Side-chain changes in a minibinder against an AraC family regulator

The starting design was a 69-residue minibinder that lay against a mostly helical surface of its target, an AraC family transcriptional regulator from Geomicrobium, touching it through loops, its first strand and its first helix. Nothing here was measured: structures and outcomes alike were computed.

Target sequence: MVLEQRVSDEQWQAISESDQTYDTIFYYGVTSTKIFCRSCHSRTPKRENIRIFTCTTTAEKDGYRPCKRCKPDLSERPESALINKVTQHLDFHYMNSITLEQLGEHFHVSPYHLQRTFQKRVGLSPNEYITKRRLDEACKLLTRTDRPVNSIAKTVGMPNAAHFITRFRDYYGLTPKQYREKQR

Starting binder sequence: QPIFKTYYLPDGTKVKIFKSKSKNPKFSKKLFNNFLFRYKGFLFEVEAKYPLIEFEIIRLAKEIIKLFQ

Predicted complex (target, then binder):
Amino acid sequence: MVLEQRVSDEQWQAISESDQTYDTIFYYGVTSTKIFCRSCHSRTPKRENIRIFTCTTTAEKDGYRPCKRCKPDLSERPESALINKVTQHLDFHYMNSITLEQLGEHFHVSPYHLQRTFQKRVGLSPNEYITKRRLDEACKLLTRTDRPVNSIAKTVGMPNAAHFITRFRDYYGLTPKQYREKQR
Amino acid sequence: QPIFKTYYLPDGTKVKIFKSKSKNPKFSKKLFNNFLFRYKGFLFEVEAKYPLIEFEIIRLAKEIIKLFQ
Repeated sequence: MVLEQRVSDEQWQAISESDQTYDTIFYYGVTSTKIFCRSCHSRTPKRENIRIFTCTTTAEKDGYRPCKRCKPDLSERPESALINKVTQHLDFHYMNSITLEQLGEHFHVSPYHLQRTFQKRVGLSPNEYITKRRLDEACKLLTRTDRPVNSIAKTVGMPNAAHFITRFRDYYGLTPKQYREKQR
Repeated sequence: QPIFKTYYLPDGTKVKIFKSKSKNPKFSKKLFNNFLFRYKGFLFEVEAKYPLIEFEIIRLAKEIIKLFQ
């Protein structure tokens, strides 16, 4: 049984702030338009014109249509599909030089849109994500091998060892040598 | 251990992400080592050897759940 719920202060704040934490928890319908949206798709309707649904089938049975922009009736947002493809690309090519312009050309989106969307969905910029992927691989090599730190840095695409050590410390809070010693 | 965020998967599974161990304010809300979720009566409590972003945590949780299907 799905019940109509009053909009709580927490739900209203989530809608107003586009808080993705509540995605899949509830949906909101705008009573005047009969359109329902993902909880994190802020359209700034008046709070009194919002109805809460816990599942999409109830909203559709009540005459609400899915929003064409956030597509609450789909299991995955269109932007999520793009970002999944971009992260998969970066996961295979992290050791190589990659620019935002090259990514934009490859995925047929403007670099500005790609960077903004990627940061929103992933929580890091594309460059920060590439750096993290390089450092994550370095962690594996530090644990699984006795290779020198500068050799590992070169392998993961960060041939300047001093820069590599600085970035590693920034992200993980300890040096590569300290990390290796801690794992033993 | 304090919770940073609870994320809900489409099937209703709750993924609890614990506050970051990072002392760097640039990453304290972005990089996490610990999360847990329950699925089919099992508790999955994960401590990553290197920090993960929320995106990676959710992907890993989904992959673990897929193995139990």

In the binder's loops, Phe27 and Leu31 rested on target Tyr171, Tyr50 and Pro51 met target Tyr172, and Ile53 lay against target Leu124, Tyr129 and Lys132. From the binder's helix, Phe55 reached target Thr87 and Val122, while the strand ran past target Thr21. Binder Lys26, Glu56 and Arg59 formed salt bridges with target Glu128, Lys132 and Asp91, respectively.

Round 1 tried P51V, and the predicted interface was far worse than that of the starting design. In its binder loop, Pro51 had touched target Tyr172 and made a backbone hydrogen bond to target Lys132. The valine variant could not be placed reliably on the target, so its contacts are unknown. Proline restricts the backbone, and it may have held this loop in a shape that fitted the site.

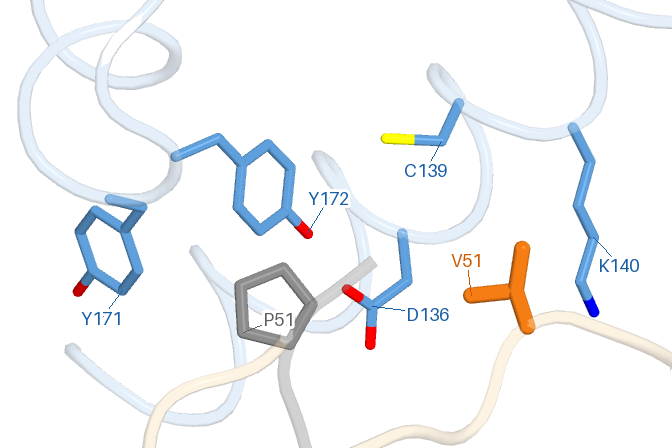
P51V laid onto the earlier design's pose, with the old side chain gray, the new one orange and target Asp136, Cys139, Lys140, Tyr171 and Tyr172 blue. In every panel, a dashed line is a polar contact in that particular model; the text goes by what most predictions agree on, which may be fewer bonds.

In round 2, the computed effect of L31I on binding was strongly detrimental. The binder's loop leucine had contacted target Lys132 and Tyr171, whereas isoleucine kept only Tyr171. Binder Asn24 also lost its hydrogen bond to the backbone of target Asp170, and binder Lys26 its salt bridge. Isoleucine branches closer to the backbone than leucine does, which may have disturbed the surrounding loop.

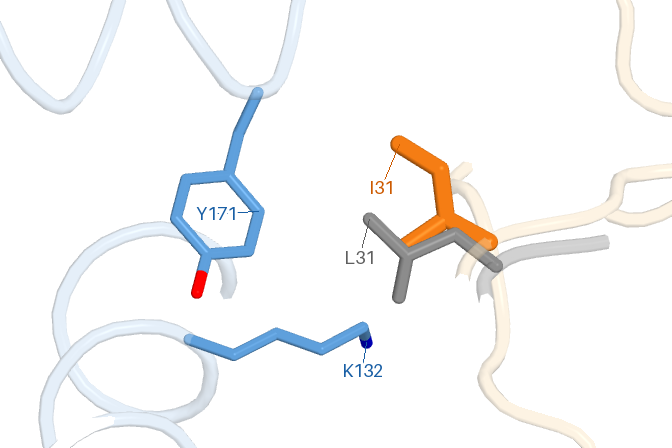
L31I beside target Lys132 and Tyr171.

Round 3 introduced F27W, and modelled binding rose. Phenylalanine had rested against target Asp170 and Tyr171. Tryptophan kept the Tyr171 contact, reached target Leu124 and formed a hydrogen bond to the backbone of Asp170. Its larger ring system carries an NH donor, which probably suited a patch offering both nonpolar surface and a backbone carbonyl. The change was carried forward.

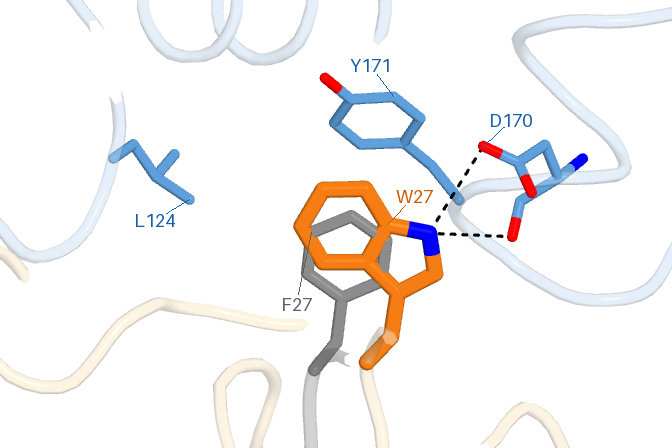
F27W with target Leu124, Asp170 and Tyr171.

For W27Y, in round 4, the predicted outcome was a large loss of affinity against the best design so far. Tyrosine lay on target Asp170 and Tyr171, much as phenylalanine had, without the Leu124 contact or the backbone hydrogen bond. An aromatic ring bearing a donor was apparently not enough, perhaps because the hydroxyl sits in a different place from the tryptophan NH. Trp27 stayed.

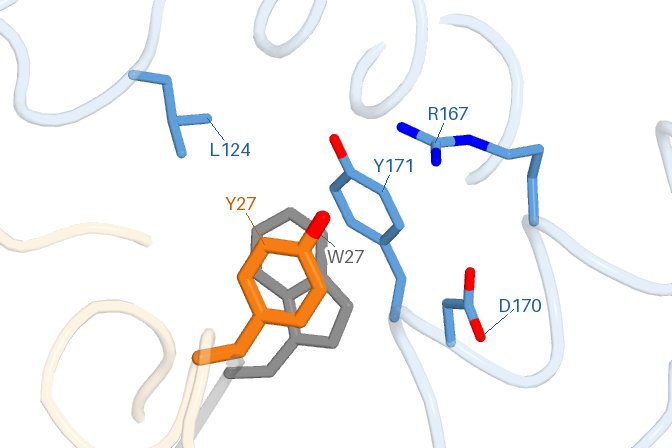
W27Y among target Leu124, Arg167, Asp170 and Tyr171.

Round 5 tested P51E, whose modelled interface fell far below that of the best design so far. Glutamate preserved both local contacts, with target Lys132 and Tyr172. Nearby, however, binder Lys49 lost its backbone hydrogen bond to target Tyr179, and binder Tyr50 came away from target Asp136. Two very different replacements had now failed, suggesting that proline mattered for the way it positioned its neighbours.

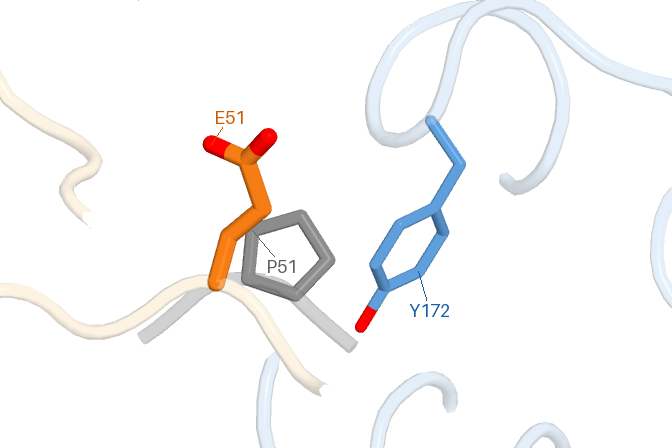
P51E next to target Tyr172.

In round 6, F55M had a severely detrimental effect on predicted binding. Phenylalanine in the binder's helix had covered target Thr87 and Val122, but methionine met only Val122. Binder Trp27 and Lys49 lost their hydrogen bonds to the target, and a new salt bridge from binder Lys30 to target Glu128 did not compensate. Exchanging a flat ring for a flexible chain may have let the whole binder shift.

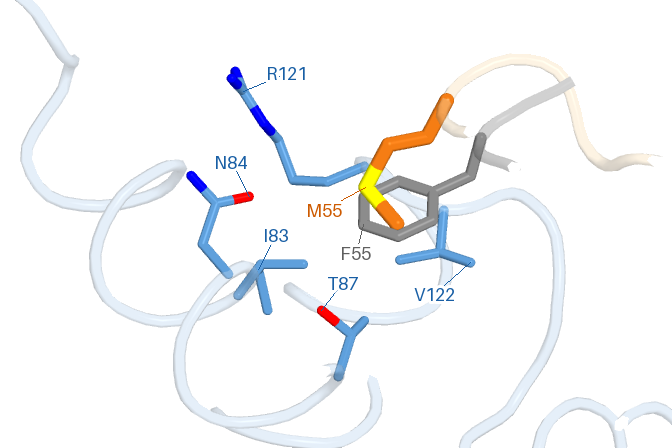
F55M with target Ile83, Asn84, Thr87, Arg121 and Val122.

Round 7 tried Y7F, and computed binding held steady. Either ring, projecting from the binder's first strand, lay against target Thr21, so the tyrosine hydroxyl seemed to contribute little. The change was not kept.

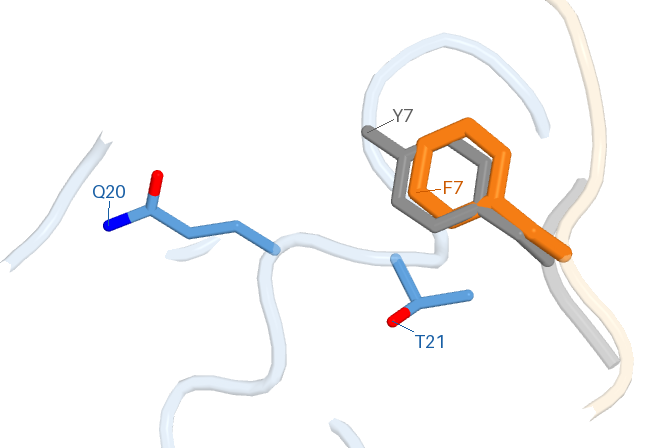
Y7F beside target Gln20 and Thr21.

For Y8R, in round 8, the prediction was essentially no change in affinity. The tyrosine on the binder's strand had leaned on target Tyr22, and arginine formed a hydrogen bond to that same residue. One kind of contact appeared to stand in for the other, and the binder retained Tyr8.

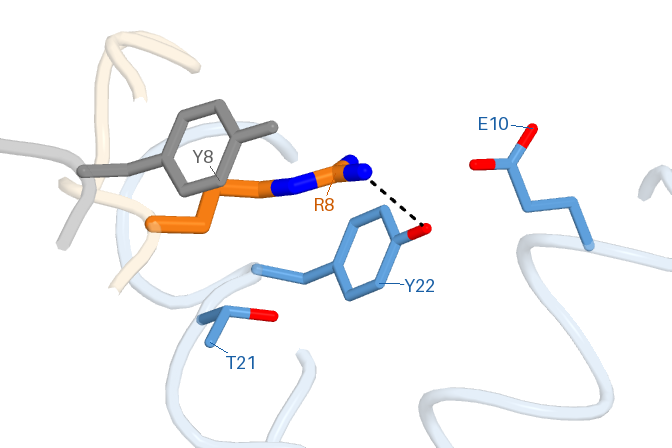
Y8R with target Glu10, Thr21 and Tyr22.

Round 9 made the change L52K, giving a predicted interface far poorer than that of the best design so far. The binder's loop leucine had only grazed target Lys132, and no dependable placement emerged for the variant, so the contacts did not explain so large a loss. A positive charge near Lys132 may have been repelled, or the leucine may have supported the binder's own structure.

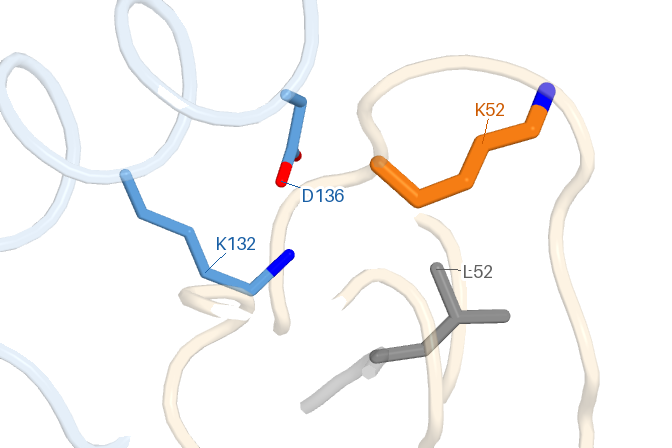
L52K laid onto the earlier design's pose, near target Lys132 and Asp136.

In round 10, the modelled effect of F55L on binding was highly unfavorable. Leucine gave up the packing against target Thr87 and Val122 and merely brushed target Gln20 and Arg121. As with methionine, the hydrogen bonds from binder Trp27 and Lys49 disappeared. Since both replacements were hydrophobic, the size and shape of the phenyl ring were probably what this site required.

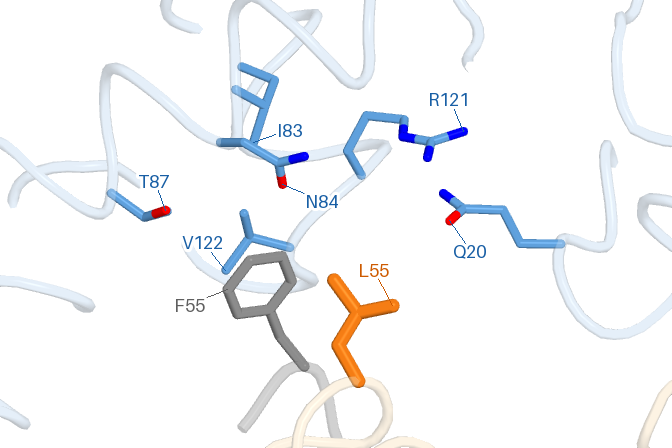
F55L among target Gln20, Ile83, Asn84, Thr87, Arg121 and Val122.

Round 11 tried E56D, and predicted binding increased. Glutamate in the binder's helix had paired with target Lys132, while aspartate, one methylene shorter, paired with target Arg133. Both acids lay near the like charge of target Asp136. The new pairing may have had better geometry, although the contacts were not conclusive: binder Ile53 lost its contact with Lys132, and binder Arg59 now sat near the positive Arg133. E56D was carried forward alongside F27W.

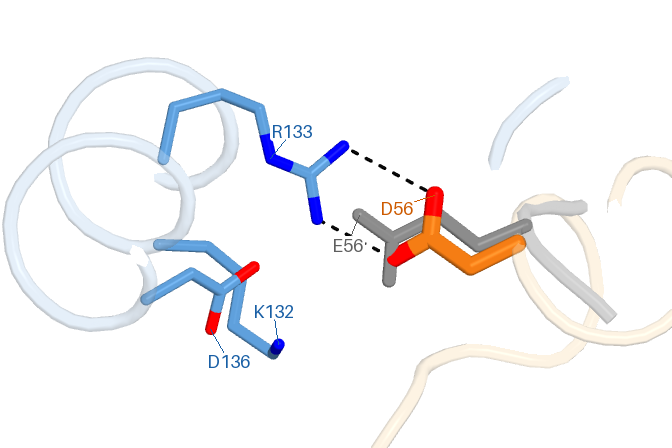
E56D with target Lys132, Arg133 and Asp136.

For Y50K, in round 12, the computed outcome was a loss of affinity. The binder's loop tyrosine had spread across target Asp136, Cys139 and Lys140. Lysine still lay along the first two but no longer met Lys140, and binder Leu31 lost touch with target Tyr172. The lysine's aliphatic stem seemed to replace only part of the ring's surface.

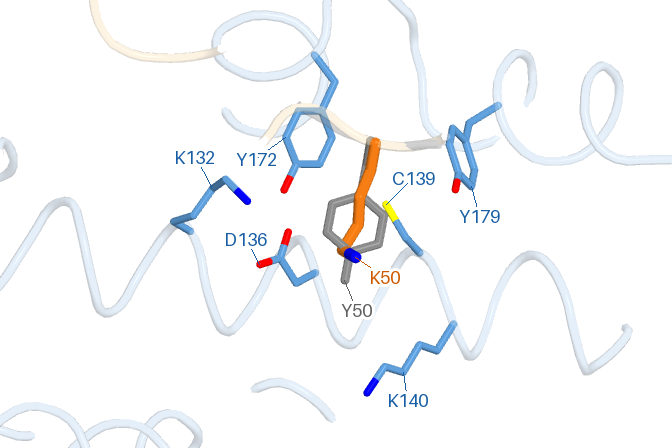
Y50K among target Lys132, Asp136, Cys139, Lys140, Tyr172 and Tyr179.

Round 13 tested Y50D, and the expected interface was far worse than that of the best design so far. Where tyrosine had covered target Asp136, Cys139 and Lys140, the variant's position was too uncertain to assign contacts. Aspartate offers little nonpolar surface and would bring a negative charge toward Asp136, which could explain why it fared worse than lysine.

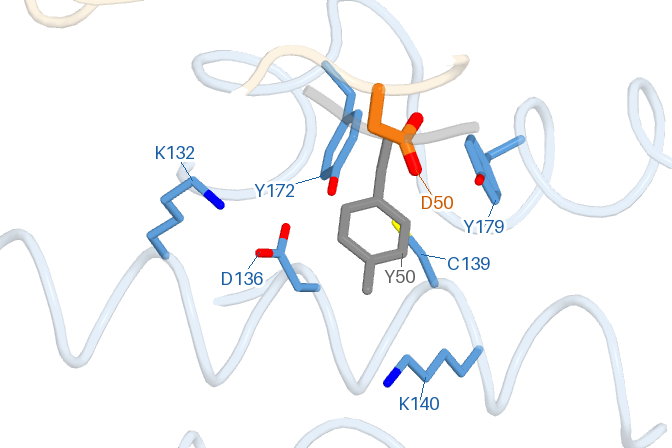
Y50D with target Lys132, Asp136, Cys139, Lys140, Tyr172 and Tyr179.

In round 14, W27F restored the original residue while keeping Asp56, and its effect on predicted binding was detrimental. Tryptophan had been touching target Leu124 and Tyr171 and hydrogen bonding to both the backbone and the side chain of target Asp170. Phenylalanine simply rested on Asp170 and Tyr171. This agreed with round 3, now in a different background, and Trp27 was kept.

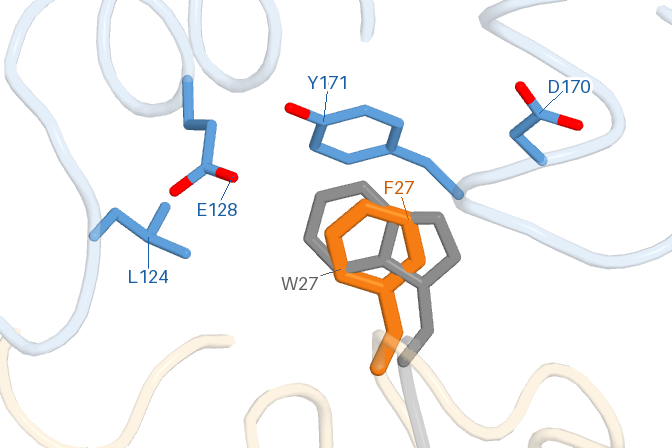
W27F beside target Leu124, Glu128, Asp170 and Tyr171.

Round 15 tried K26H, and modelled binding dropped. The salt bridge from this binder loop to target Glu128 became a hydrogen bond, and binder Asn24 lost its bond to the backbone of target Asp170. Histidine is shorter than lysine and mostly uncharged at neutral pH, so it was probably a weaker partner for the carboxylate.

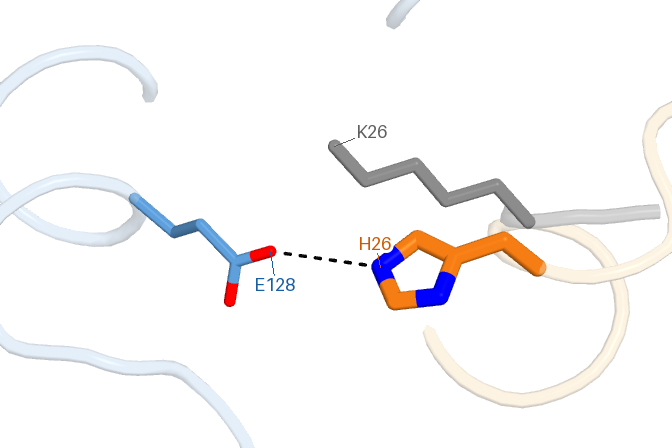
K26H next to target Glu128.

The best design overall was F27W/E56D, which had a confidently modelled interface and was predicted to bind better than the start.

Final binder sequence: QPIFKTYYLPDGTKVKIFKSKSKNPKWSKKLFNNFLFRYKGFLFEVEAKYPLIEFDIIRLAKEIIKLFQ

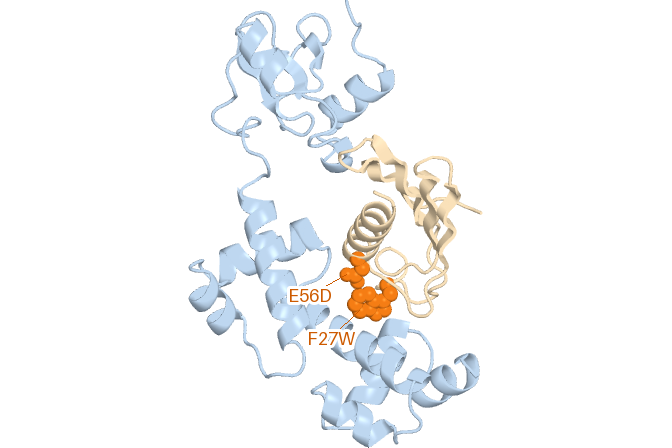
The whole final complex, with the target pale blue, the binder pale orange and the F27W/E56D side chains as orange spheres.

Against this target, the predictions favor three aromatic anchors on the binder. Position 27 does best with tryptophan, which spans target Leu124 and Tyr171 while hydrogen bonding to target Asp170. Position 50 prefers tyrosine across target Asp136, Cys139 and Lys140, and position 55 prefers phenylalanine on target Thr87 and Val122. Binder Leu31, Pro51 and Leu52 are worth preserving, probably in part because they shape the loops that present these rings.

Around the anchors, the predictions favor binder Lys26 facing target Glu128 and the short acid Asp56 facing target Arg133. Binder strand positions 7 and 8 look more tolerant, though each was tested with a single replacement. The changes to avoid in the binder are smaller rings at 27, nonaromatic side chains at 55, isoleucine at 31, histidine at 26, the loss of proline at 51, and charged residues at positions 50 to 52.